# Side-chain requirements of a minibinder for a Streptomyces XdhC Rossmann domain

A lone cysteine lies on a β-strand of the target, an XdhC Rossmann domain-containing protein from Streptomyces, and its backbone pairs with the first strand of an 80-residue minibinder.

Target sequence: MDTRTAVCVLTHDAKSDIPLLSRALGLPLAYVGAMGSRRTHDQRLERLREVGVTEAQLARLHSPIGLDLGARTPEGTAVSITSEIIAHTNHGTGLPLTHISGPIHRTAPVLSLARS

Starting binder: GPRRTIRIFLPKKLDRKKSRFRPLPLTLPDAEVTLIDAEGNEYVAPPEDSDNAGLGVLEDEDGRLVIALAPRSELPLRAR

Predicted complex (target, then binder):
Amino acid sequence: MDTRTAVCVLTHDAKSDIPLLSRALGLPLAYVGAMGSRRTHDQRLERLREVGVTEAQLARLHSPIGLDLGARTPEGTAVSITSEIIAHTNHGTGLPLTHISGPIHRTAPVLSLARS
Amino acid sequence: GPRRTIRIFLPKKLDRKKSRFRPLPLTLPDAEVTLIDAEGNEYVAPPEDSDNAGLGVLEDEDGRLVIALAPRSELPLRAR
């Protein structure tokens, strides 16, 4: 696994995830994400700290995984996760385009005279 | 070439043989998506010359969501 690898832990078992996430966060991976509720995420963070994962490593964890689409179906959840991976990979914001400024396709810097 | 790899780890309690794949109209053509079970078996989509490289969801035998993003795969193609 390398800088082109994304690791997604799409389970509902926070306890069994800890060895895998601890190892993944210690590698120079492109993306590390884990499924779960916000409560599961809080428990996961505490357990990862207990086994020595640093705050800098924890900052790389996308948990709960996915963009907030209000998804309530498996299909919506799949789109939510896929969209976050695409946005992260392409250095996109993940925000609605109506709420951002600058070029929609982030291929090169844009010269700007003013921002408001 | 430098294709991206997405490794999706399955829960220990998932019985892959009793799970169901439902396809979605969703692909990631620049990435290889791999499921990895608790024994380390890897499940990948068929080769790139197939439209079966599509993505979907895995559900258990009760229709509950187990994996929200899975490649089309029924048996391990390789173990690592």
């Amino acid at each position: 696994m390398d800088t082109r690898t994304a690791v997604c832990v799409l389970t509902h078992d926070a306890k069994s995830d800890i060895p895998l996430l601890s190892r993944a966060l210690g590698l120079p991976l492109a993306y590390v994400g884990a499924m779960g509720s916000r409560r599961t995420h809080d428990q996961r963070l505490e357990r990862l700290r207990e086994v020595g994962v640093t705050e800098a490593q924890l900052a790389r964890l996308h948990s709960p995984i996915g963009l907030d689409l209000g998804a309530r179906t498996p299909e919506g959840t799949a789109v939510s996760i896929t969209s976050e991976i695409i946005a992260h990979t392409n250095h996109g914001t993940g925000l609605p385009l109506t709420h951002i400024s600058g070029p929609i396709h982030r291929t090169a810097p844009v010269l700007s005279l003013a921002r408001s | 070439g430098p294709r991206r790899t997405i490794r999706i780890f399955l829960p220990k309690k998932l019985d892959r043989k009793k799970s169901r794949f439902r396809p979605l109209p969703l692909t990631l053509p620049d990435a290889e998506v791999t499921l990895i079970d608790a024994e380390g078996n890897e499940y990948v989509a068929p080769p790139e010359d197939s439209d079966n490289a599509g993505l979907g969801v895995l559900e258990d035998e009760d229709g509950r969501l187990v994996i929200a993003l899975a490649p089309r795969s029924e048996l391990p193609l390789r173990a690592r």

Besides pairing with this cysteine, Cys8, and its neighbours, the starting binder meets a helical surface running from target Pro74 to Thr89. All structures and binding outcomes here are computed, and none has been measured. Each mutant alters the binder and is compared with the working design, the best sequence up to that point.

(1) P11L replaces a loop proline that grazes target Leu10 and Thr11, and L24K a loop leucine resting on target Glu75. The pair is predicted to be damaging and is discarded. The mutant cannot be placed reliably on the target, so its contacts offer no explanation.

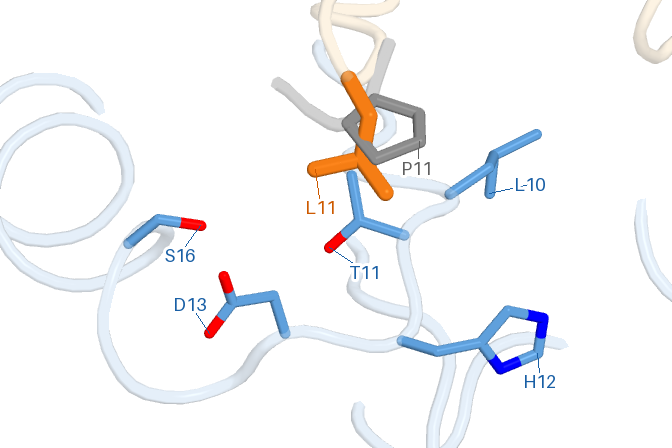
P11L, laid onto the earlier pose near target Leu10 and Thr11, with the old side chain gray, the new one orange and target residues blue. In every panel, a dashed line is a polar contact in that particular model; the text follows the consensus of the predictions, so the two can differ.

(2) L26P and L65I alter two strand leucines, the first brushing target Thr82 and the second lying against Pro74 and Thr77. Predicted binding is essentially unchanged, and the starting design is retained. Pro26 has no stable contact and Ile65 keeps only Pro74, but binder Leu55 reaches target Ala78 and Val79 while binder Ile67 takes up Thr77. These gains may offset the losses.

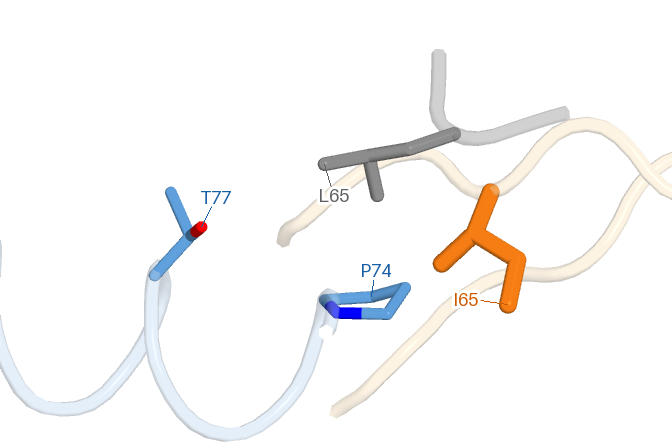
L65I beside target Pro74 and Thr77.

(3) L24M exchanges the loop leucine on target Glu75 for a longer, more flexible side chain. The mutation is predicted to be neutral and is not adopted. Methionine retains Glu75 and adds target Ala78, suggesting that either nonpolar residue can cover this patch.

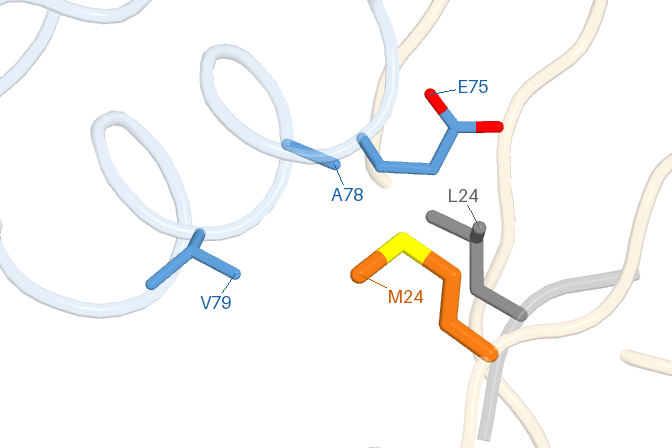
L24M with target Glu75, Ala78 and Val79.

(4) R4L replaces a first-strand arginine lying against target Thr89, and E59V a strand glutamate at the fringe of target Pro74. Predicted binding is greatly improved, and this mutant becomes the working design. Leu4 settles against target Arg4 and Leu111, and Val59 against Pro74. Both mutations trade a charge for hydrocarbon, which plausibly suits a leucine neighbour and a proline ring, although their shares cannot be separated here.

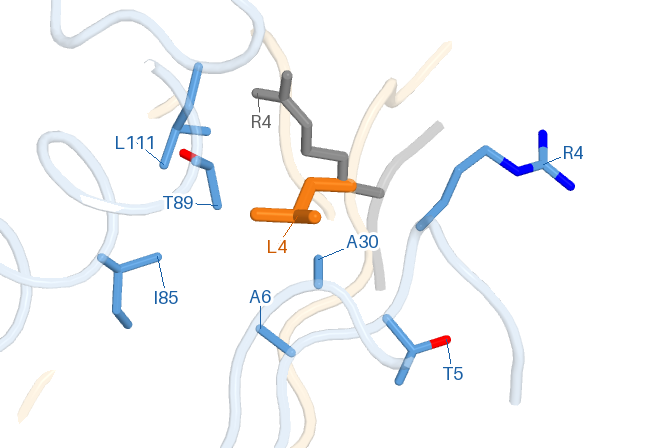
R4L among target residues including Arg4, Thr89 and Leu111.

(5) A31I and V57I enlarge two strand residues: an alanine just reaching target Leu111 and a valine seated on target Pro74 and Glu75. The modelled interface deteriorates, so neither is kept. Ile31 finds no lasting partner, Ile57 adds none, and binder Leu28 leaves target Thr82. The extra bulk may disturb the binder's own packing.

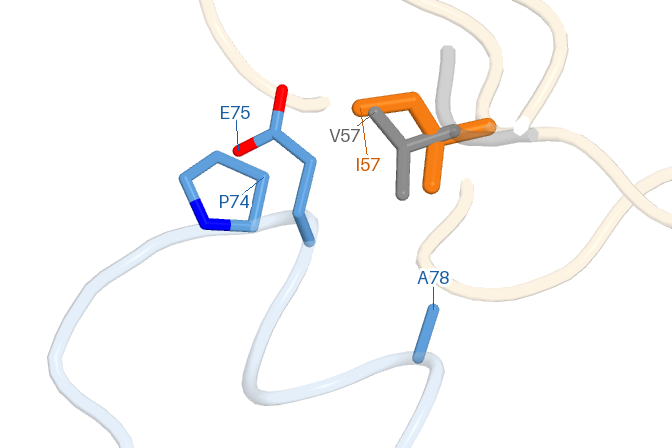
V57I with target Pro74, Glu75 and Ala78.

(6) L4K puts a positive charge where leucine contacts target Arg4 and Leu111. It is predicted to be deleterious, and leucine stays. The lysine loses Leu111 and only skims target Arg4, which binder Pro2 now touches. This single mutation supports a nonpolar preference at position 4, probably because lysine covers Leu111 poorly and brings like charges together.

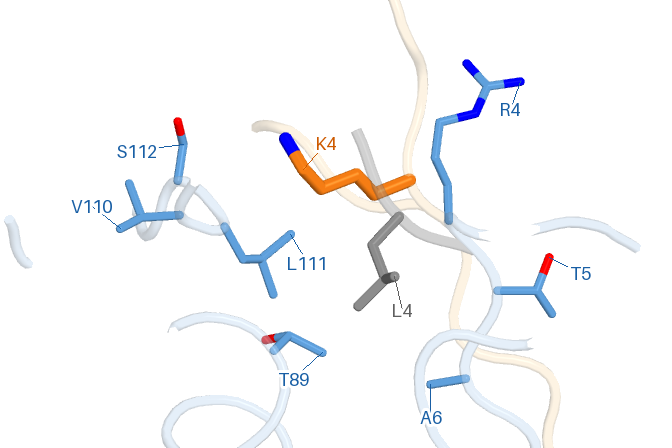
L4K near target Arg4, Val110 and Leu111.

(7) R3W changes a loop arginine loosely touching target Arg4, Pro109 and Val110. T27L changes a strand threonine that shares a backbone hydrogen bond with target Ala114 and leans on Ser116. Predicted binding is reduced, and both are dropped. Trp3 merely brushes target Arg4 and Leu27 holds no steady contact, although binder Leu4 gains target Ala6. Lost pairing with the target's C-terminal tail is a plausible cause.

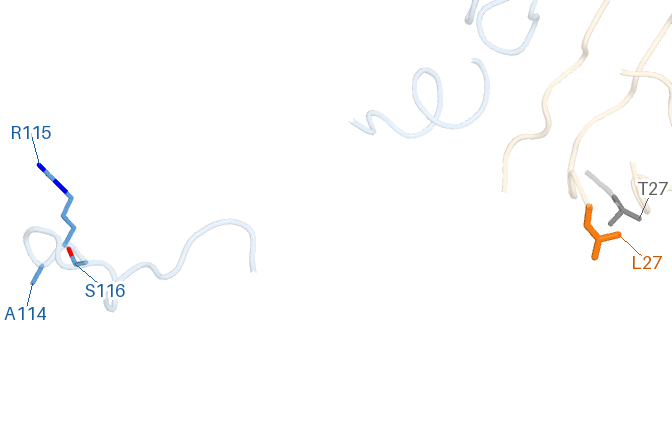
T27L beside target Ala114, Arg115 and Ser116.

(8) T27I alone alters the same threonine, the partner of target Ala114 and Ser116. The mutation is predicted to be damaging and is set aside. Ile27 contacts target Thr82 and Ile86 in place of the tail. Since isoleucine preserves threonine's β-branching, the smaller size or hydroxyl group may be what favors tail pairing, a reading that also fits Leu27.

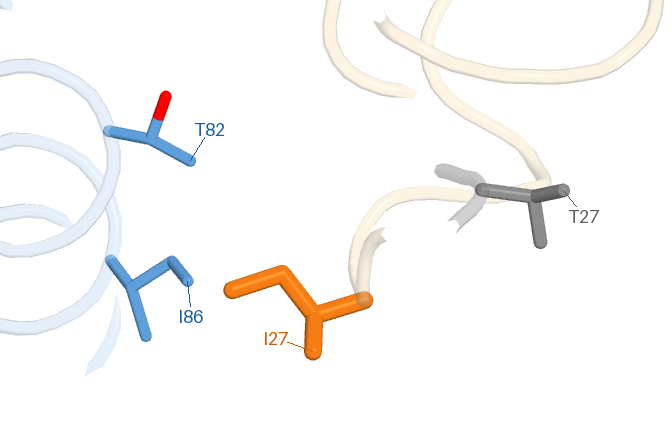
T27I near target Thr82 and Ile86, with the old binder laid onto the new pose.

(9) F9L replaces a first-strand phenylalanine that contacts target Val7 and Leu20 and pairs by its backbone with Cys8 and Leu10. D30W replaces a loop aspartate hydrogen-bonded to target Ser112. Together they are predicted to be deleterious and are not retained. Leu9 keeps those partners and adds target Val9, whereas Trp30 exchanges the Ser112 bonds for contact with target Ile86. Binder Val59 and Leu65 also lose helix contacts, so the bulky tryptophan may be unsettling the fit.

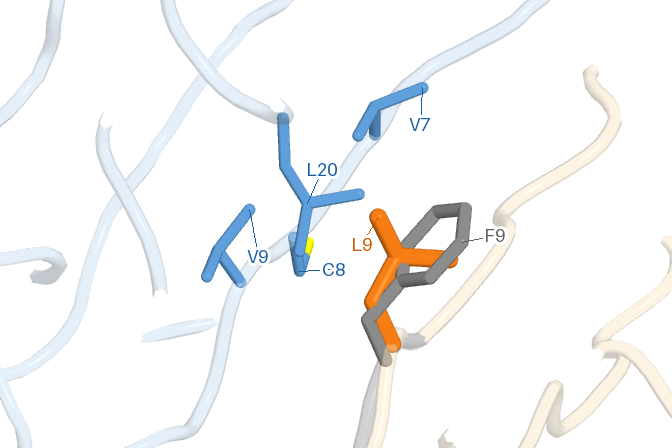
F9L with target Val7, Cys8, Val9 and Leu20.

(10) L4D and R7E make the first strand acidic. Leu4 lies against target Arg4 and Leu111, while Arg7 covers target Met1 and Thr5 and forms backbone bonds with Ala6 and Cys8. The modelled interface deteriorates sharply, and the working design stands. Glu7 preserves the arginine's contacts, but Asp4 loses Leu111 and scarcely reaches target Arg4. As with lysine, lost nonpolar packing is a likely cost, though the charge reversal at position 7 may contribute.

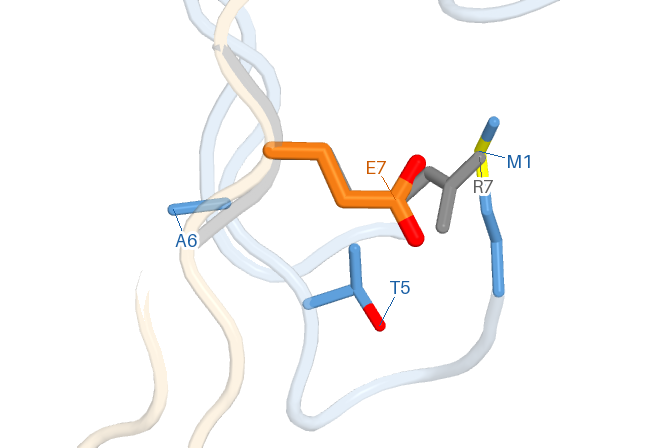
R7E beside target Met1, Thr5 and Ala6.

(11) G63S adds a side chain to a loop glycine in marginal contact with target Pro74. It is predicted to be advantageous and joins the working design. Ser63 has no persistent target contact. Binder Val66 replaces Val59 and Leu65 on Pro74, Leu65 also leaves target Thr77, and binder Leu55 gains target Thr82. The benefit appears indirect, perhaps arising from a less flexible loop.

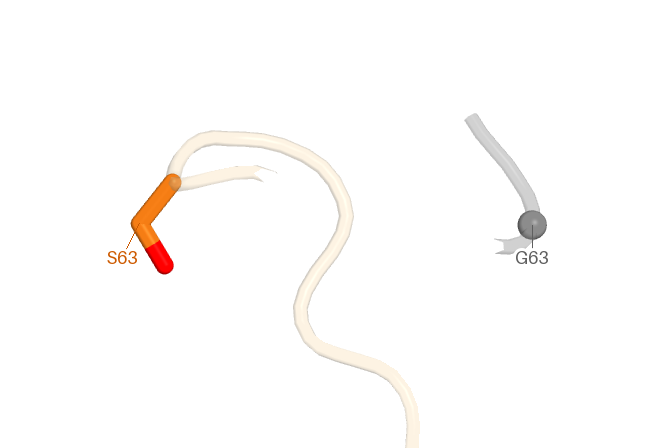
G63S, with the old binder laid onto the new pose and no target residue near enough to draw.

(12) P25N replaces a loop proline whose backbone bonds to target Ser116, and R72Y a loop arginine that grazes the same serine. Predicted binding is improved, and both mutations are carried forward. Asn25 keeps the bond, while Tyr72 has no stable target partner. Binder Leu26 gains a backbone bond to Ser116, and binder Leu24 and Ile67 reach target Ala78 and Leu10, respectively, as binder Leu55 and Ala68 shed helix contacts. A better-seated tail may underlie the gain.

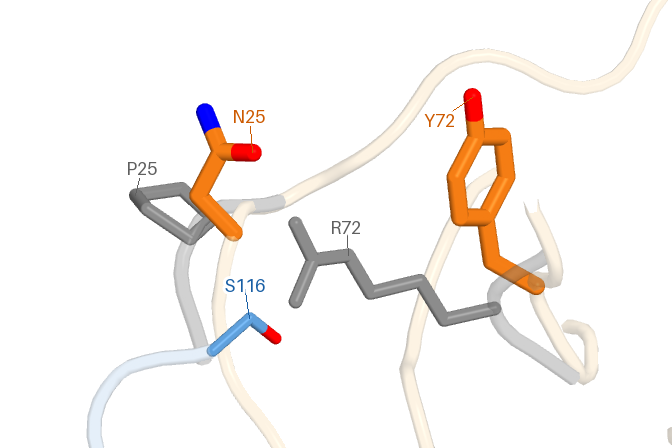
P25N and R72Y with target Ser116.

(13) Y72R restores arginine in place of the tyrosine, which makes no steady contact with the target. The reversion is predicted to be strongly deleterious, so tyrosine remains. Arg72 again brushes target Ser116, while binder Leu26 loses target Leu113 and its Ser116 bond, and binder Leu24 loses target Ala78. Tyr72 therefore matters alongside Asn25, possibly by organizing the binder segment that holds the tail.

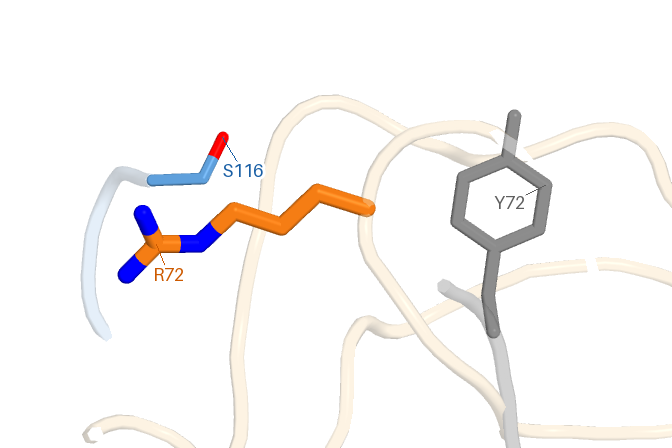
Y72R near target Ser116, with the old binder laid onto the new pose.

(14) L69H alters a loop leucine in light contact with target Leu10, Ala78, Ile81 and Thr82. Predicted binding is greatly reduced, and the mutation is rejected. His69 retains only a faint contact with Thr82, and binder Leu24 and Ala68 lose target Ala78 and Thr77, respectively. A polar imidazole probably fits badly in this largely nonpolar recess.

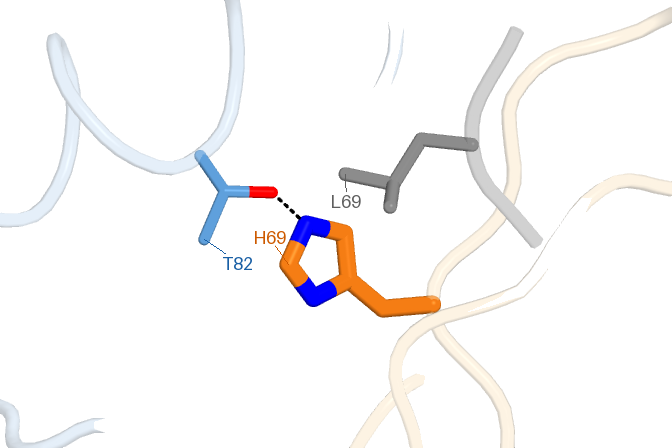
L69H near target Thr82, with the old binder laid onto the new pose.

(15) R7E, at the arginine lying over target Met1 and Thr5, is combined with D30F, at an aspartate now only skirting target Val110, Leu111 and Ser112. The combination is predicted to be severely damaging and is discarded. Glu7 keeps its contacts and Phe30 meets target Ile86, but binder Leu4, Leu24 and Asn25 lose target Leu111, Ala78 and Ser116, respectively. Like tryptophan, phenylalanine may draw the loop toward the helix at the tail's expense, although neither mutation is isolated.

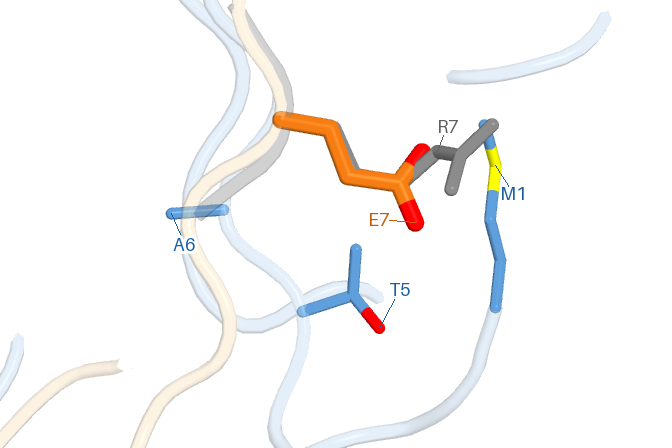
R7E with target Met1, Thr5 and Ala6.

(16) L4I modifies the leucine on target Arg4 and Leu111, and F9Y the phenylalanine on target Val7 and Leu20. The modelled interface improves, and both enter the working design. Ile4 adds target Val110, while Tyr9 preserves the ring's contacts and the backbone pairing. Binder Leu28 moves from target Leu111 to Ile86, and binder Leu69 closes on target Ile81. Isoleucine's strand preference and broader packing could explain the gain, but tyrosine may share in it.

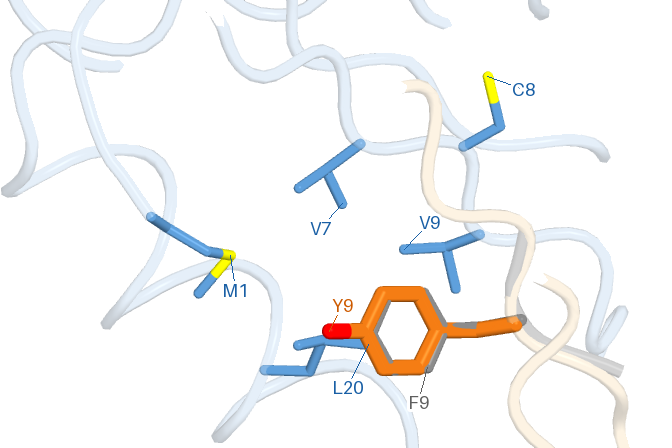
F9Y among target Met1, Val7, Cys8, Val9 and Leu20.

(17) I6Q introduces an amide at a first-strand isoleucine that lightly touches target Ala6 and Cys8. Predicted binding is markedly reduced, and isoleucine is kept. Gln6 presses against Cys8, but the binder shifts, its Ile4 losing target Val110 and Leu111 and its Leu24 losing Ala78. A polar group may be hard to bury between the paired strands.

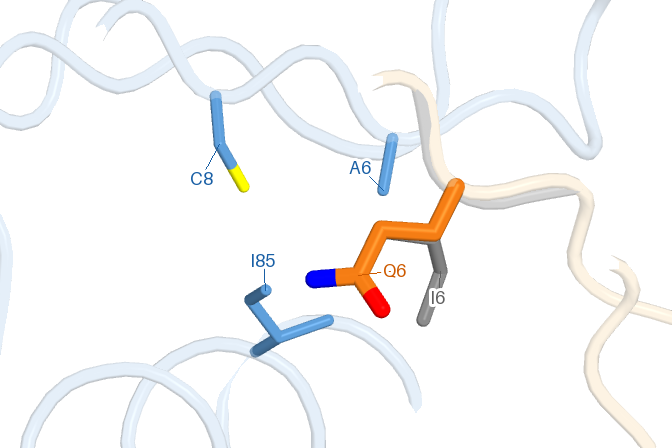
I6Q with target Ala6, Cys8 and Ile85.

(18) N25T replaces the loop asparagine bonded through its backbone to target Ser116, and L55V shortens a strand leucine bordering target Thr82 and Leu113. The pair is predicted to be highly deleterious and is not adopted. Neither new residue holds a target contact. Binder Ile4 loses target Arg4 and Val110, and binder Leu24 loses Ala78, although binder Leu65 and Ile67 gain helix contacts. Either mutation could be weakening support for the tail.

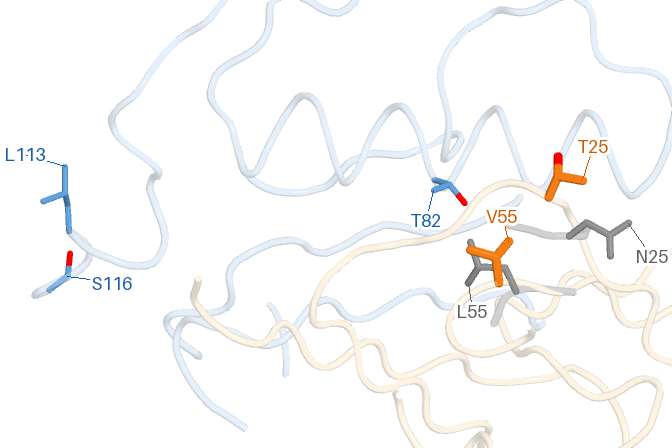
N25T and L55V with target Thr82, Leu113 and Ser116.

The best design overall is mutant 16, which differs from the start by R4I, F9Y, P25N, E59V, G63S and R72Y. Its predicted binding is greatly improved over the starting design, and its interface is modelled with confidence.

Final binder: GPRITIRIYLPKKLDRKKSRFRPLNLTLPDAEVTLIDAEGNEYVAPPEDSDNAGLGVLVDEDSRLVIALAPYSELPLRAR

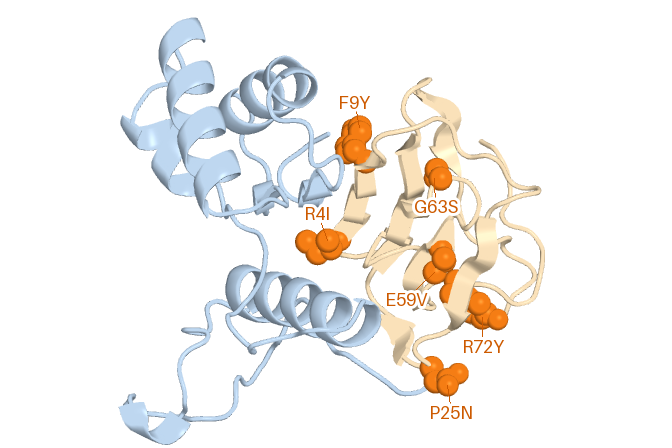
The final complex, with the target pale blue, the binder pale orange and side chains that differ from the start as orange spheres.

The predictions favor a binder that engages the target's strand, helix and tail together. Binder positions 5, 7 and 9 supply backbone pairing with target Arg4, Ala6, Cys8 and Leu10. Along this binder strand, the preferred side chains are isoleucine or leucine at position 4 and isoleucine at 6. Arginine at 7 and an aromatic ring at 9 are also favored, although that evidence comes only from double mutants.

On the helix, binder Arg22 forms a salt bridge with target Glu75, while nonpolar residues at binder positions 24, 28, 57, 66, 68 and 69 provide the packing. The tail is held by the backbone of binder residues 25 to 27, with threonine favored at 27, and binder Ser63 and Tyr72 appear to help indirectly. The predictions disfavor charge at position 4, the polar replacements tried at 6 and 69, larger aliphatic residues at 27, arginine at 72 and, less certainly, aromatic residues at 30. A new nonpolar contact on the helix is not expected to compensate for loosening the target's tail.